The target was a cysteine dioxygenase family protein from Hyalangium, possibly a single domain of it. Its binding site was a largely hydrophobic surface of strands, bordered by a short helix and several charged loops. Structures and binding effects were all predicted by a model, so experiments could give different results.

Target sequence: MKVGKRLEGVRVQPQSLGPFLHFRRGRYTRNLVYRDSRLEVVVNCWAAGTSSPIHDHSQQECWFSIQAGTFQLEDYPLLAGGLEPGYALLGSPSLTEAVGAGHVDYRGPLDSIHRVTALQGPAVTLHVYAAPVERCLVFDVRRRRCSCRQLSYHSVFGRPVEARPGSELLSRL

Starting sequence of the 63-residue minibinder: MRIVDFNPKKGKKKAQELIKEFEKEYGDKPSKKTRKDFVEGLFKVFVTLDDPDEQYERIKKKR

Here is the predicted structure of the unmutated complex.
Amino acid sequence: MKVGKRLEGVRVQPQSLGPFLHFRRGRYTRNLVYRDSRLEVVVNCWAAGTSSPIHDHSQQECWFSIQAGTFQLEDYPLLAGGLEPGYALLGSPSLTEAVGAGHVDYRGPLDSIHRVTALQGPAVTLHVYAAPVERCLVFDVRRRRCSCRQLSYHSVFGRPVEARPGSELLSRL
Amino acid sequence: MRIVDFNPKKGKKKAQELIKEFEKEYGDKPSKKTRKDFVEGLFKVFVTLDDPDEQYERIKKKR
């Protein structure tokens, strides 16, 4: 039996990503490739200079791979609270600087709090979750609180969808 | 840098094969290490980097 292939250093054919590449100024987009009860595959497209919030993944396992662009990754330890909306204390982040295509990242159920920043674009990440992630906690370090955020898709199976009222809640941050 | 095929229909089918085998062995509540390897395997199989049967056997061996 052969030794398993590494996910690091792998890119998918760029042309095959085309249907899922949807960029918005000043933000990132989530573009659904496939979803069922056991699997979710999403392509995120990032405007250069934008960051995700500091967030978790509802205790869902995720691997993601950088497909294009360069990124900074911040990993936050959870010190207290932070498993439900309310009080949350995070430790100082670990930084991974200026990583590009072929870089992979794993988020476990209880060590998944991070912020992803696109440094140079066009920036694209490909994500696989062990089940759909419909909401997450967003962390406010200064206030020592976290709150629930409903996630949404910019496109589904390559087709853009209309913005939902939930997008107003994102603008308050 | 290795470039692989990305065909969501094909990747979906291969990932579903791996899910079936994994759920048969472990149900819905594997160990933390086993879950990490399983999700990595889903990624590899979905992008057609690996075969689902070979990925599942590697998960079993790491136990």

In the starting design, binder Arg2 and Val4 formed backbone hydrogen bonds along target Gly9 to Gln13. Binder Phe6 followed in a loop, the first helix passed target Tyr34 and Arg38, and the second helix laid Val39, Leu42, Phe43, Phe46 and Val47 against the site. Each round introduced substitutions into the best binder so far, termed the baseline.

Round 1 tested F6W/A15G/I19H, and the predicted hold on the target was far looser than the baseline's. Binder Phe6 had rested among target Val12, Ser16, Leu17, Phe20, Val33 and Leu126, while Ala15 grazed target Leu39 and Ile19 lay against target Arg38. The variant could not be placed reliably. A bulky indole or a helix-weakening glycine might have been responsible, but their effects were not separated.

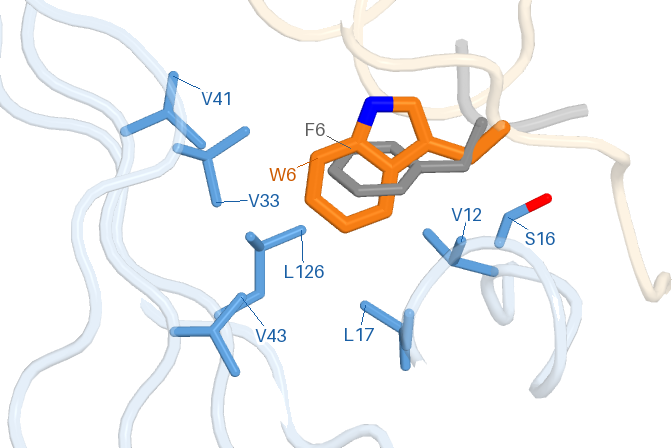
F6W is shown near target Val12, Leu17, Val33 and Leu126, with the old side chain gray, the new one orange and target residues blue. Each close-up shows one of several predicted models, with close polar atoms joined by dashes; only those that persist from model to model count as bonds in the text.

In round 2, F6M alone was predicted to compromise binding severely. No dependable complex emerged, suggesting that in this sequence a flexible methionine could not replace the aromatic ring on the hydrophobic patch around target Val12 and Phe20.

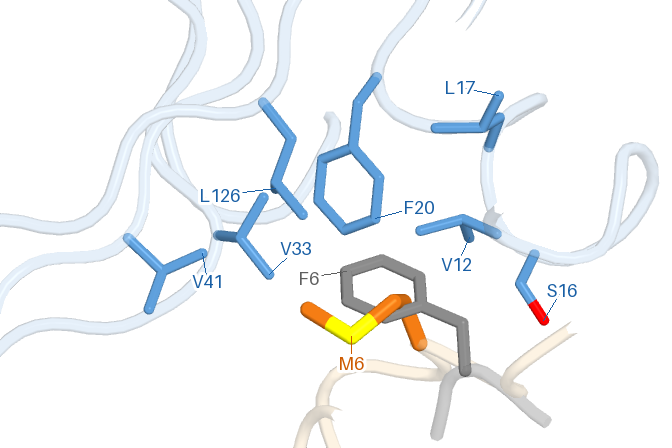
F6M is shown with target Val12, Leu17, Phe20 and Val33.

K9E, in round 3, was beneficial for predicted binding and entered the baseline. Neither residue at this first-helix position touched the target consistently. Elsewhere, binder Val47 gained target Leu126, binder Met1 lost target Ala101 and Gly102, and binder Val4 lost target Val10. These shifts did not explain the gain, although a negative charge near the start of a helix can stabilize it.

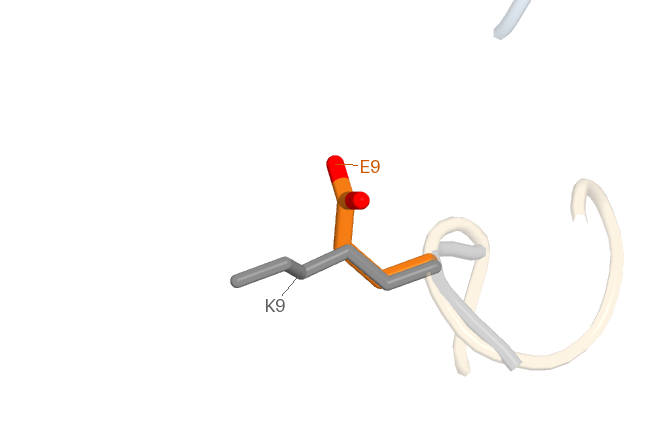
K9E is shown with no target residue close enough to draw.

Round 4 combined F6M/Y26F/D53K, which was computed to be favorable, and all three were carried forward. Binder Met6 kept the contacts with target Val12, Phe20 and Val33 and the backbone hydrogen bond to Ser16, but gave up Leu17 and Leu126. Binder positions 26 and 53 stayed off the interface. Binder Asp5 gained a hydrogen bond to target Ser16, and binder Met1 and Arg2 engaged target Glu8. Given round 2, tolerance of methionine apparently depended on the surrounding sequence, and no single substitution could be credited.

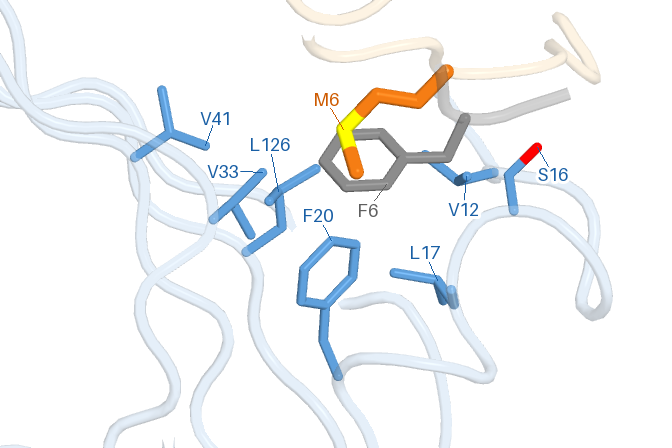
F6M is shown beside target Val12, Ser16, Phe20 and Val33.

With I19Q/E23S/F43G in round 5, the modelled grip was much weaker than the baseline's, and no trustworthy binding position was found. Binder Ile19 and Glu23 had both contacted target Arg38, the latter through a salt bridge, and Phe43 had sat among target Leu7, Val10, Trp63, Ser65 and Val128. Removing that ring probably left a cavity, though the simultaneous loss of the charge pair may also have mattered.

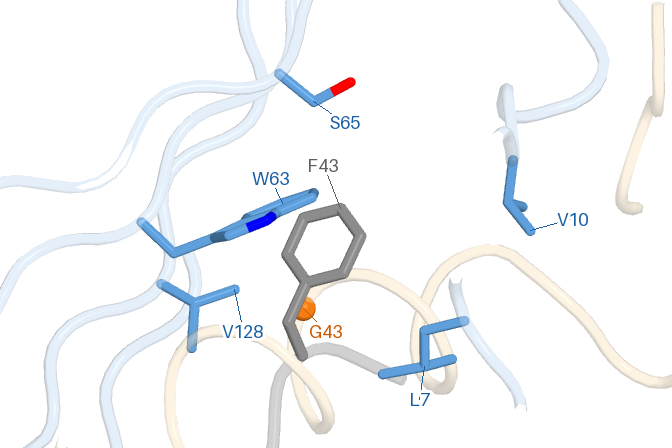
F43G is shown with target Leu7, Val10, Trp63, Ser65 and Val128.

Round 6 introduced M6F/F26Y/T48G, which would probably impair binding. The restored binder Phe6 reached target Leu17 but lacked methionine's contact with Phe20 and the backbone hydrogen bond to Ser16. Binder Tyr26 remained away from the target, and Gly48 lost the contact threonine had made with target Val10. Because two reversions accompanied a new glycine, this round did not establish methionine as better than phenylalanine.

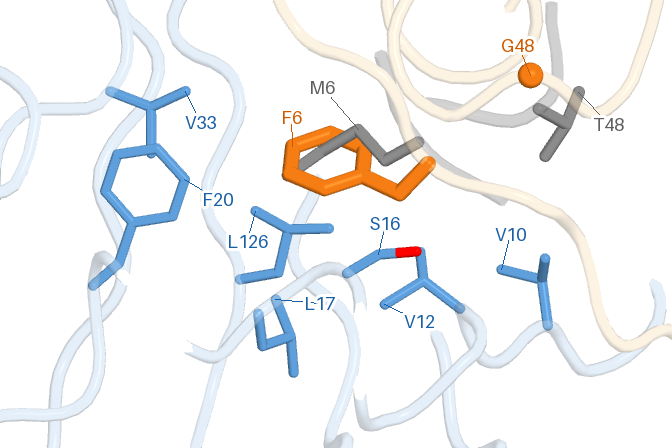
M6F and T48G are shown with target Val10, Val12, Leu17 and Phe20.

In round 7, F43Y was strongly detrimental to computed binding, leaving the binder's placement uncertain. The only addition was a hydroxyl on the ring held among target Leu7, Trp63 and Val128. This mostly nonpolar pocket presumably lacked the room or a suitable hydrogen-bond partner for it.

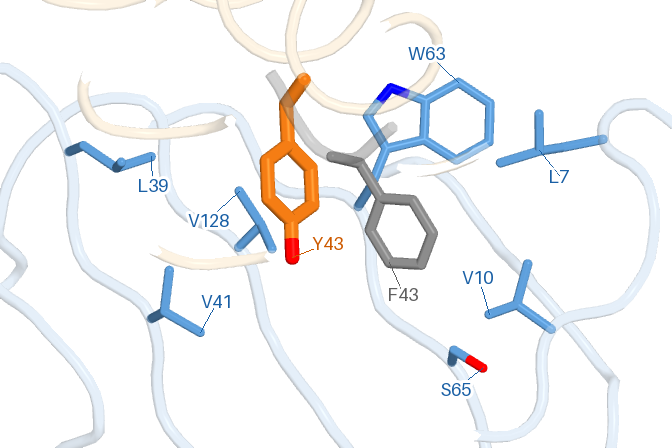
F43Y, overlaid on the earlier design's pose, is shown with target Leu7, Val41, Trp63 and Val128.

E17K/Q55E/Y56F had a favorable predicted effect in round 8 and became the baseline. Binder positions 17 and 56 made no lasting target contact before or after, while the new Glu55 just brushed target Gly4 and Lys5. Binder Val4 regained target Val10, and binder Arg2 moved from target Glu8 to Lys5. An acid near that lysine could have helped electrostatically, but such marginal contact did not account for the result.

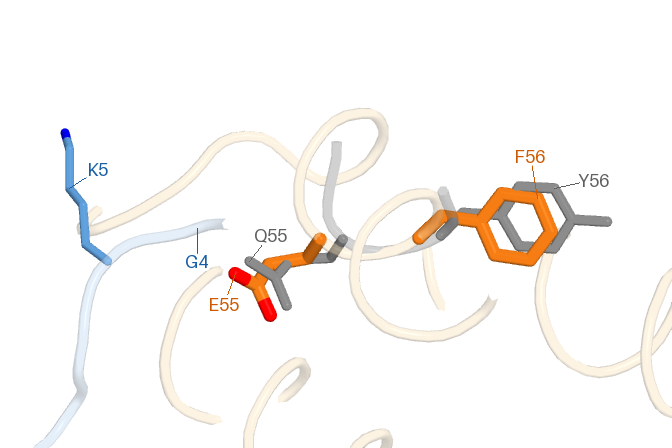
Q55E and Y56F are shown with target Gly4 and Lys5.

R2W, in round 9, left the predicted hold neither appreciably firmer nor looser and was not retained. Tryptophan removed the like-charge pairing with target Lys5, added contact with Val10 and hydrogen-bonded to the backbone of Arg6 and Glu8, while binder Leu49 lost its hydrogen bond to target Lys5. The strand pairing with target Gly9 and Arg11 persisted, suggesting that the backbone mattered more here than the side chain.

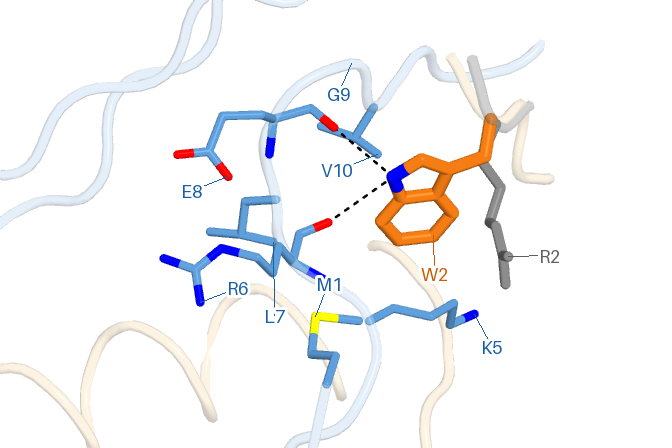
R2W is shown beside target Lys5, Arg6, Glu8 and Val10.

D5N/R35E/E40R, in round 10, was expected to undermine binding substantially. Binder Asn5 lay against target Gln13 and no longer hydrogen-bonded to Ser16. Binder Glu35 turned a salt bridge with target Glu61 into a like-charge encounter, and Arg40, though still touching target Leu7 and Trp63, came close to target Arg6. Repulsion at both positions was a plausible cause, but none of the changes was isolated.

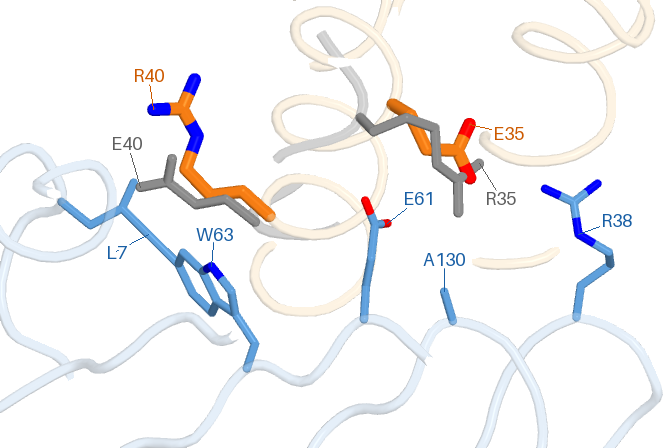
E40R and R35E are shown with target Leu7, Glu61 and Trp63.

Round 11 tested Q16L/E23D/E40D, which was highly detrimental to modelled binding. The binder shifted, and all three positions disengaged from the target. Leucine could not reproduce the hydrogen bond from binder Gln16 to target Tyr34. The aspartates preserved charge but were perhaps too short, since position 23 lost its salt bridge to target Arg38 and position 40 no longer reached target Leu7 and Trp63.

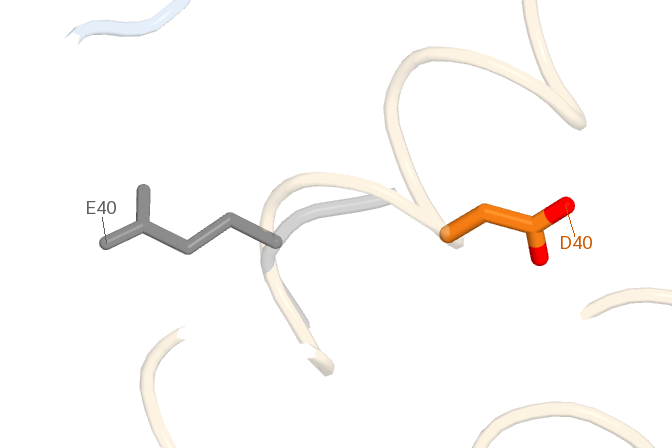
E40D is shown with the old binder overlaid on the new pose and no target residue within drawing range.

M6I/I19H/E40K was predicted to be unfavorable in round 12. Binder Ile6 kept target Val12 and Ser16 but lost Phe20, Val33 and Leu126, possibly because its branched side chain had less reach. Binder His19 added a hydrogen bond to the backbone of target Arg38, and Lys40 preserved the contacts with target Leu7 and Trp63. The hydrogen bond between binder Gln16 and target Tyr34 also disappeared.

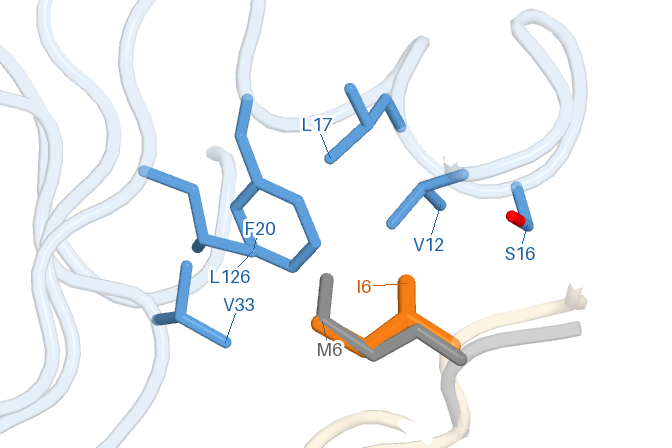
M6I is shown with target Val12, Ser16, Phe20, Val33 and Leu126.

Relative to the baseline, the V4W/R35H/D50Q variant of round 13 had a far looser computed hold and no well-defined bound arrangement. Binder Val4 had fitted against target Val10 and Val12 within the paired strand, Arg35 had bridged to target Glu61, and Asp50 had hydrogen-bonded to the backbone of target Lys5. Crowding by tryptophan or the loss of either polar interaction could have contributed.

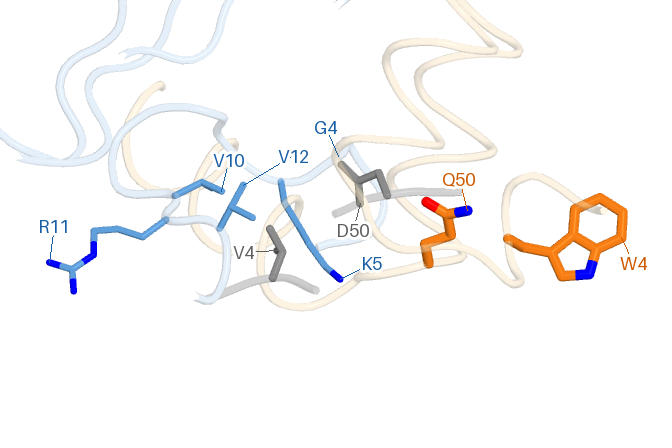
V4W and D50Q, overlaid on the earlier design's pose, are shown with target Lys5, Val10 and Val12.

In round 14, I3E/R35N/F43T would probably compromise binding heavily, and the model could not settle on a complex. Binder Ile3 had contacted target Gln13, Arg35 had supplied the charge opposite target Glu61, and Phe43 had filled the pocket beside target Trp63. Threonine was likely too small and polar for that pocket, although its share of the loss was unresolved.

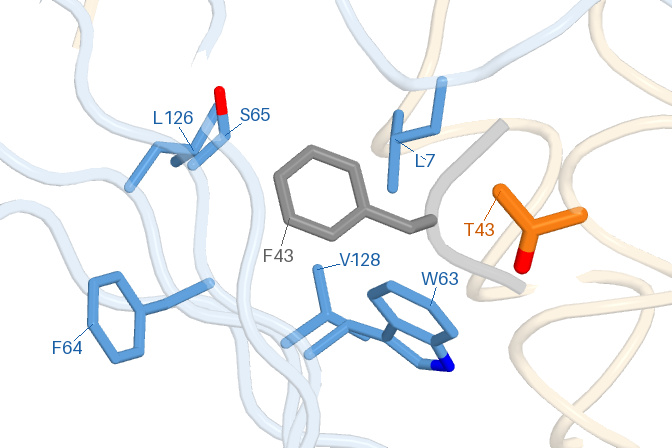
F43T, overlaid on the earlier design's pose, is shown with target Leu7, Trp63, Leu126 and Val128.

For predicted binding, R2M/K12R/F43Y was very harmful in round 15, and its placement was unreliable. Binder Arg2 had lain against target Lys5, and binder Lys12 against target Tyr34. Since F43Y alone had behaved similarly, the added hydroxyl could explain the outcome, leaving the other two substitutions hard to assess.

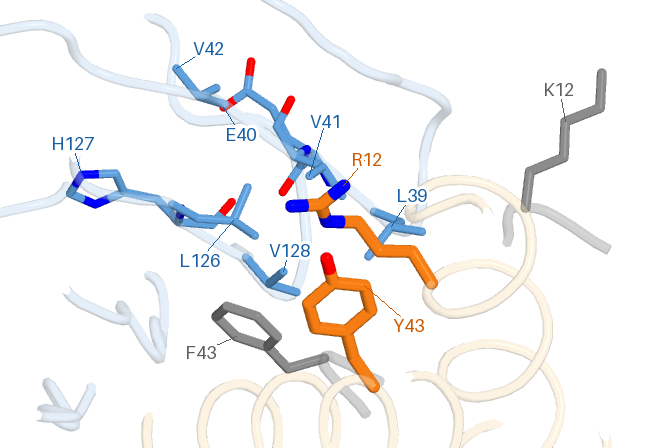
F43Y and K12R, overlaid on the earlier design's pose, are shown with target Leu39, Val41, Leu126 and Val128.

Round 16 tested L49Y, whose modelled effect was strongly unfavorable. Binder Leu49 had nestled against target Lys5 and Val10 and made a backbone hydrogen bond to Lys5, whereas tyrosine held no persistent contact. Binder Arg2 also left target Lys5, suggesting that the larger ring did not fit and disturbed this edge of the interface.

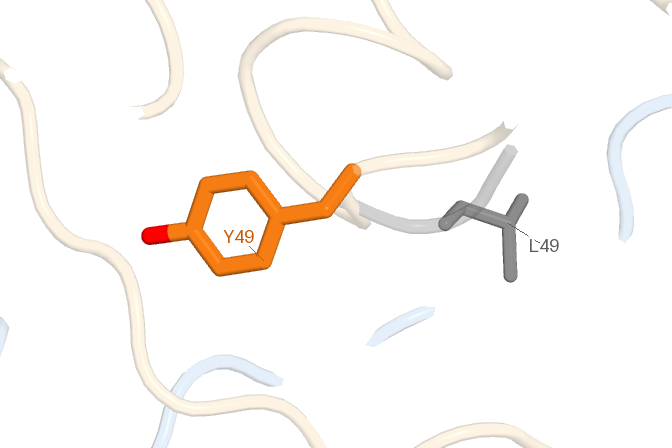
L49Y is shown with the old binder overlaid on the new pose and no target residue near enough to include.

The best design overall came from round 8 and carried F6M/K9E/E17K/Y26F/D53K/Q55E/Y56F. It was predicted to bind far better than the start, with a confidently modelled interface, although only position 6 among those changed lay squarely against the target.

Final sequence: MRIVDMNPEKGKKKAQKLIKEFEKEFGDKPSKKTRKDFVEGLFKVFVTLDDPKEEFERIKKKR

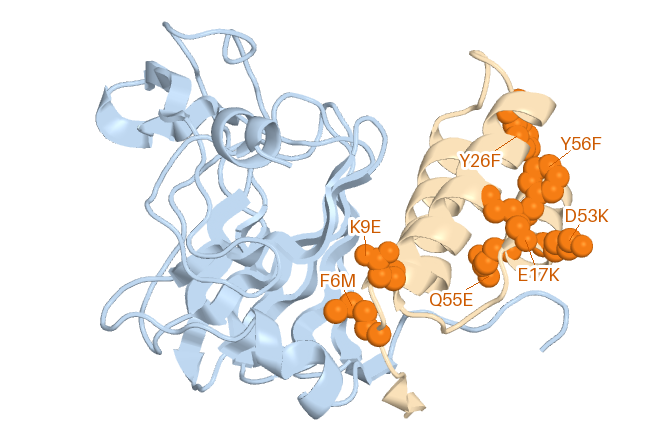
The whole final complex is shown with the target pale blue, the binder pale orange and side chains differing from the start as orange spheres.

The predictions favored a binder that paired its strand, through positions 2 and 4, with target Gly9 to Gln13 and covered the adjacent nonpolar surface. The clearest side-chain preferences were phenylalanine at binder position 43, beside target Trp63, and leucine at 49, against target Lys5 and Val10; tyrosine alone at either was strongly disfavored. Binder position 6 suited a hydrophobic residue reaching target Phe20 and Val33, either phenylalanine or, in some backgrounds, methionine. Binder Val39, Leu42, Phe46 and Val47 completed the hydrophobic face but were never varied.

At the rim, the favored designs kept binder Arg35 opposite target Glu61, binder Glu23 opposite target Arg38, binder Gln16 bonded to target Tyr34, and a long side chain at binder position 40. That evidence came only from combined substitutions, as did the case against shrinking position 43, placing tryptophan at 4 or 6, shortening the glutamates, or setting like charges against target Glu61 and Arg6. The predicted gains came while this core was conserved and positions mostly outside the interface were changed.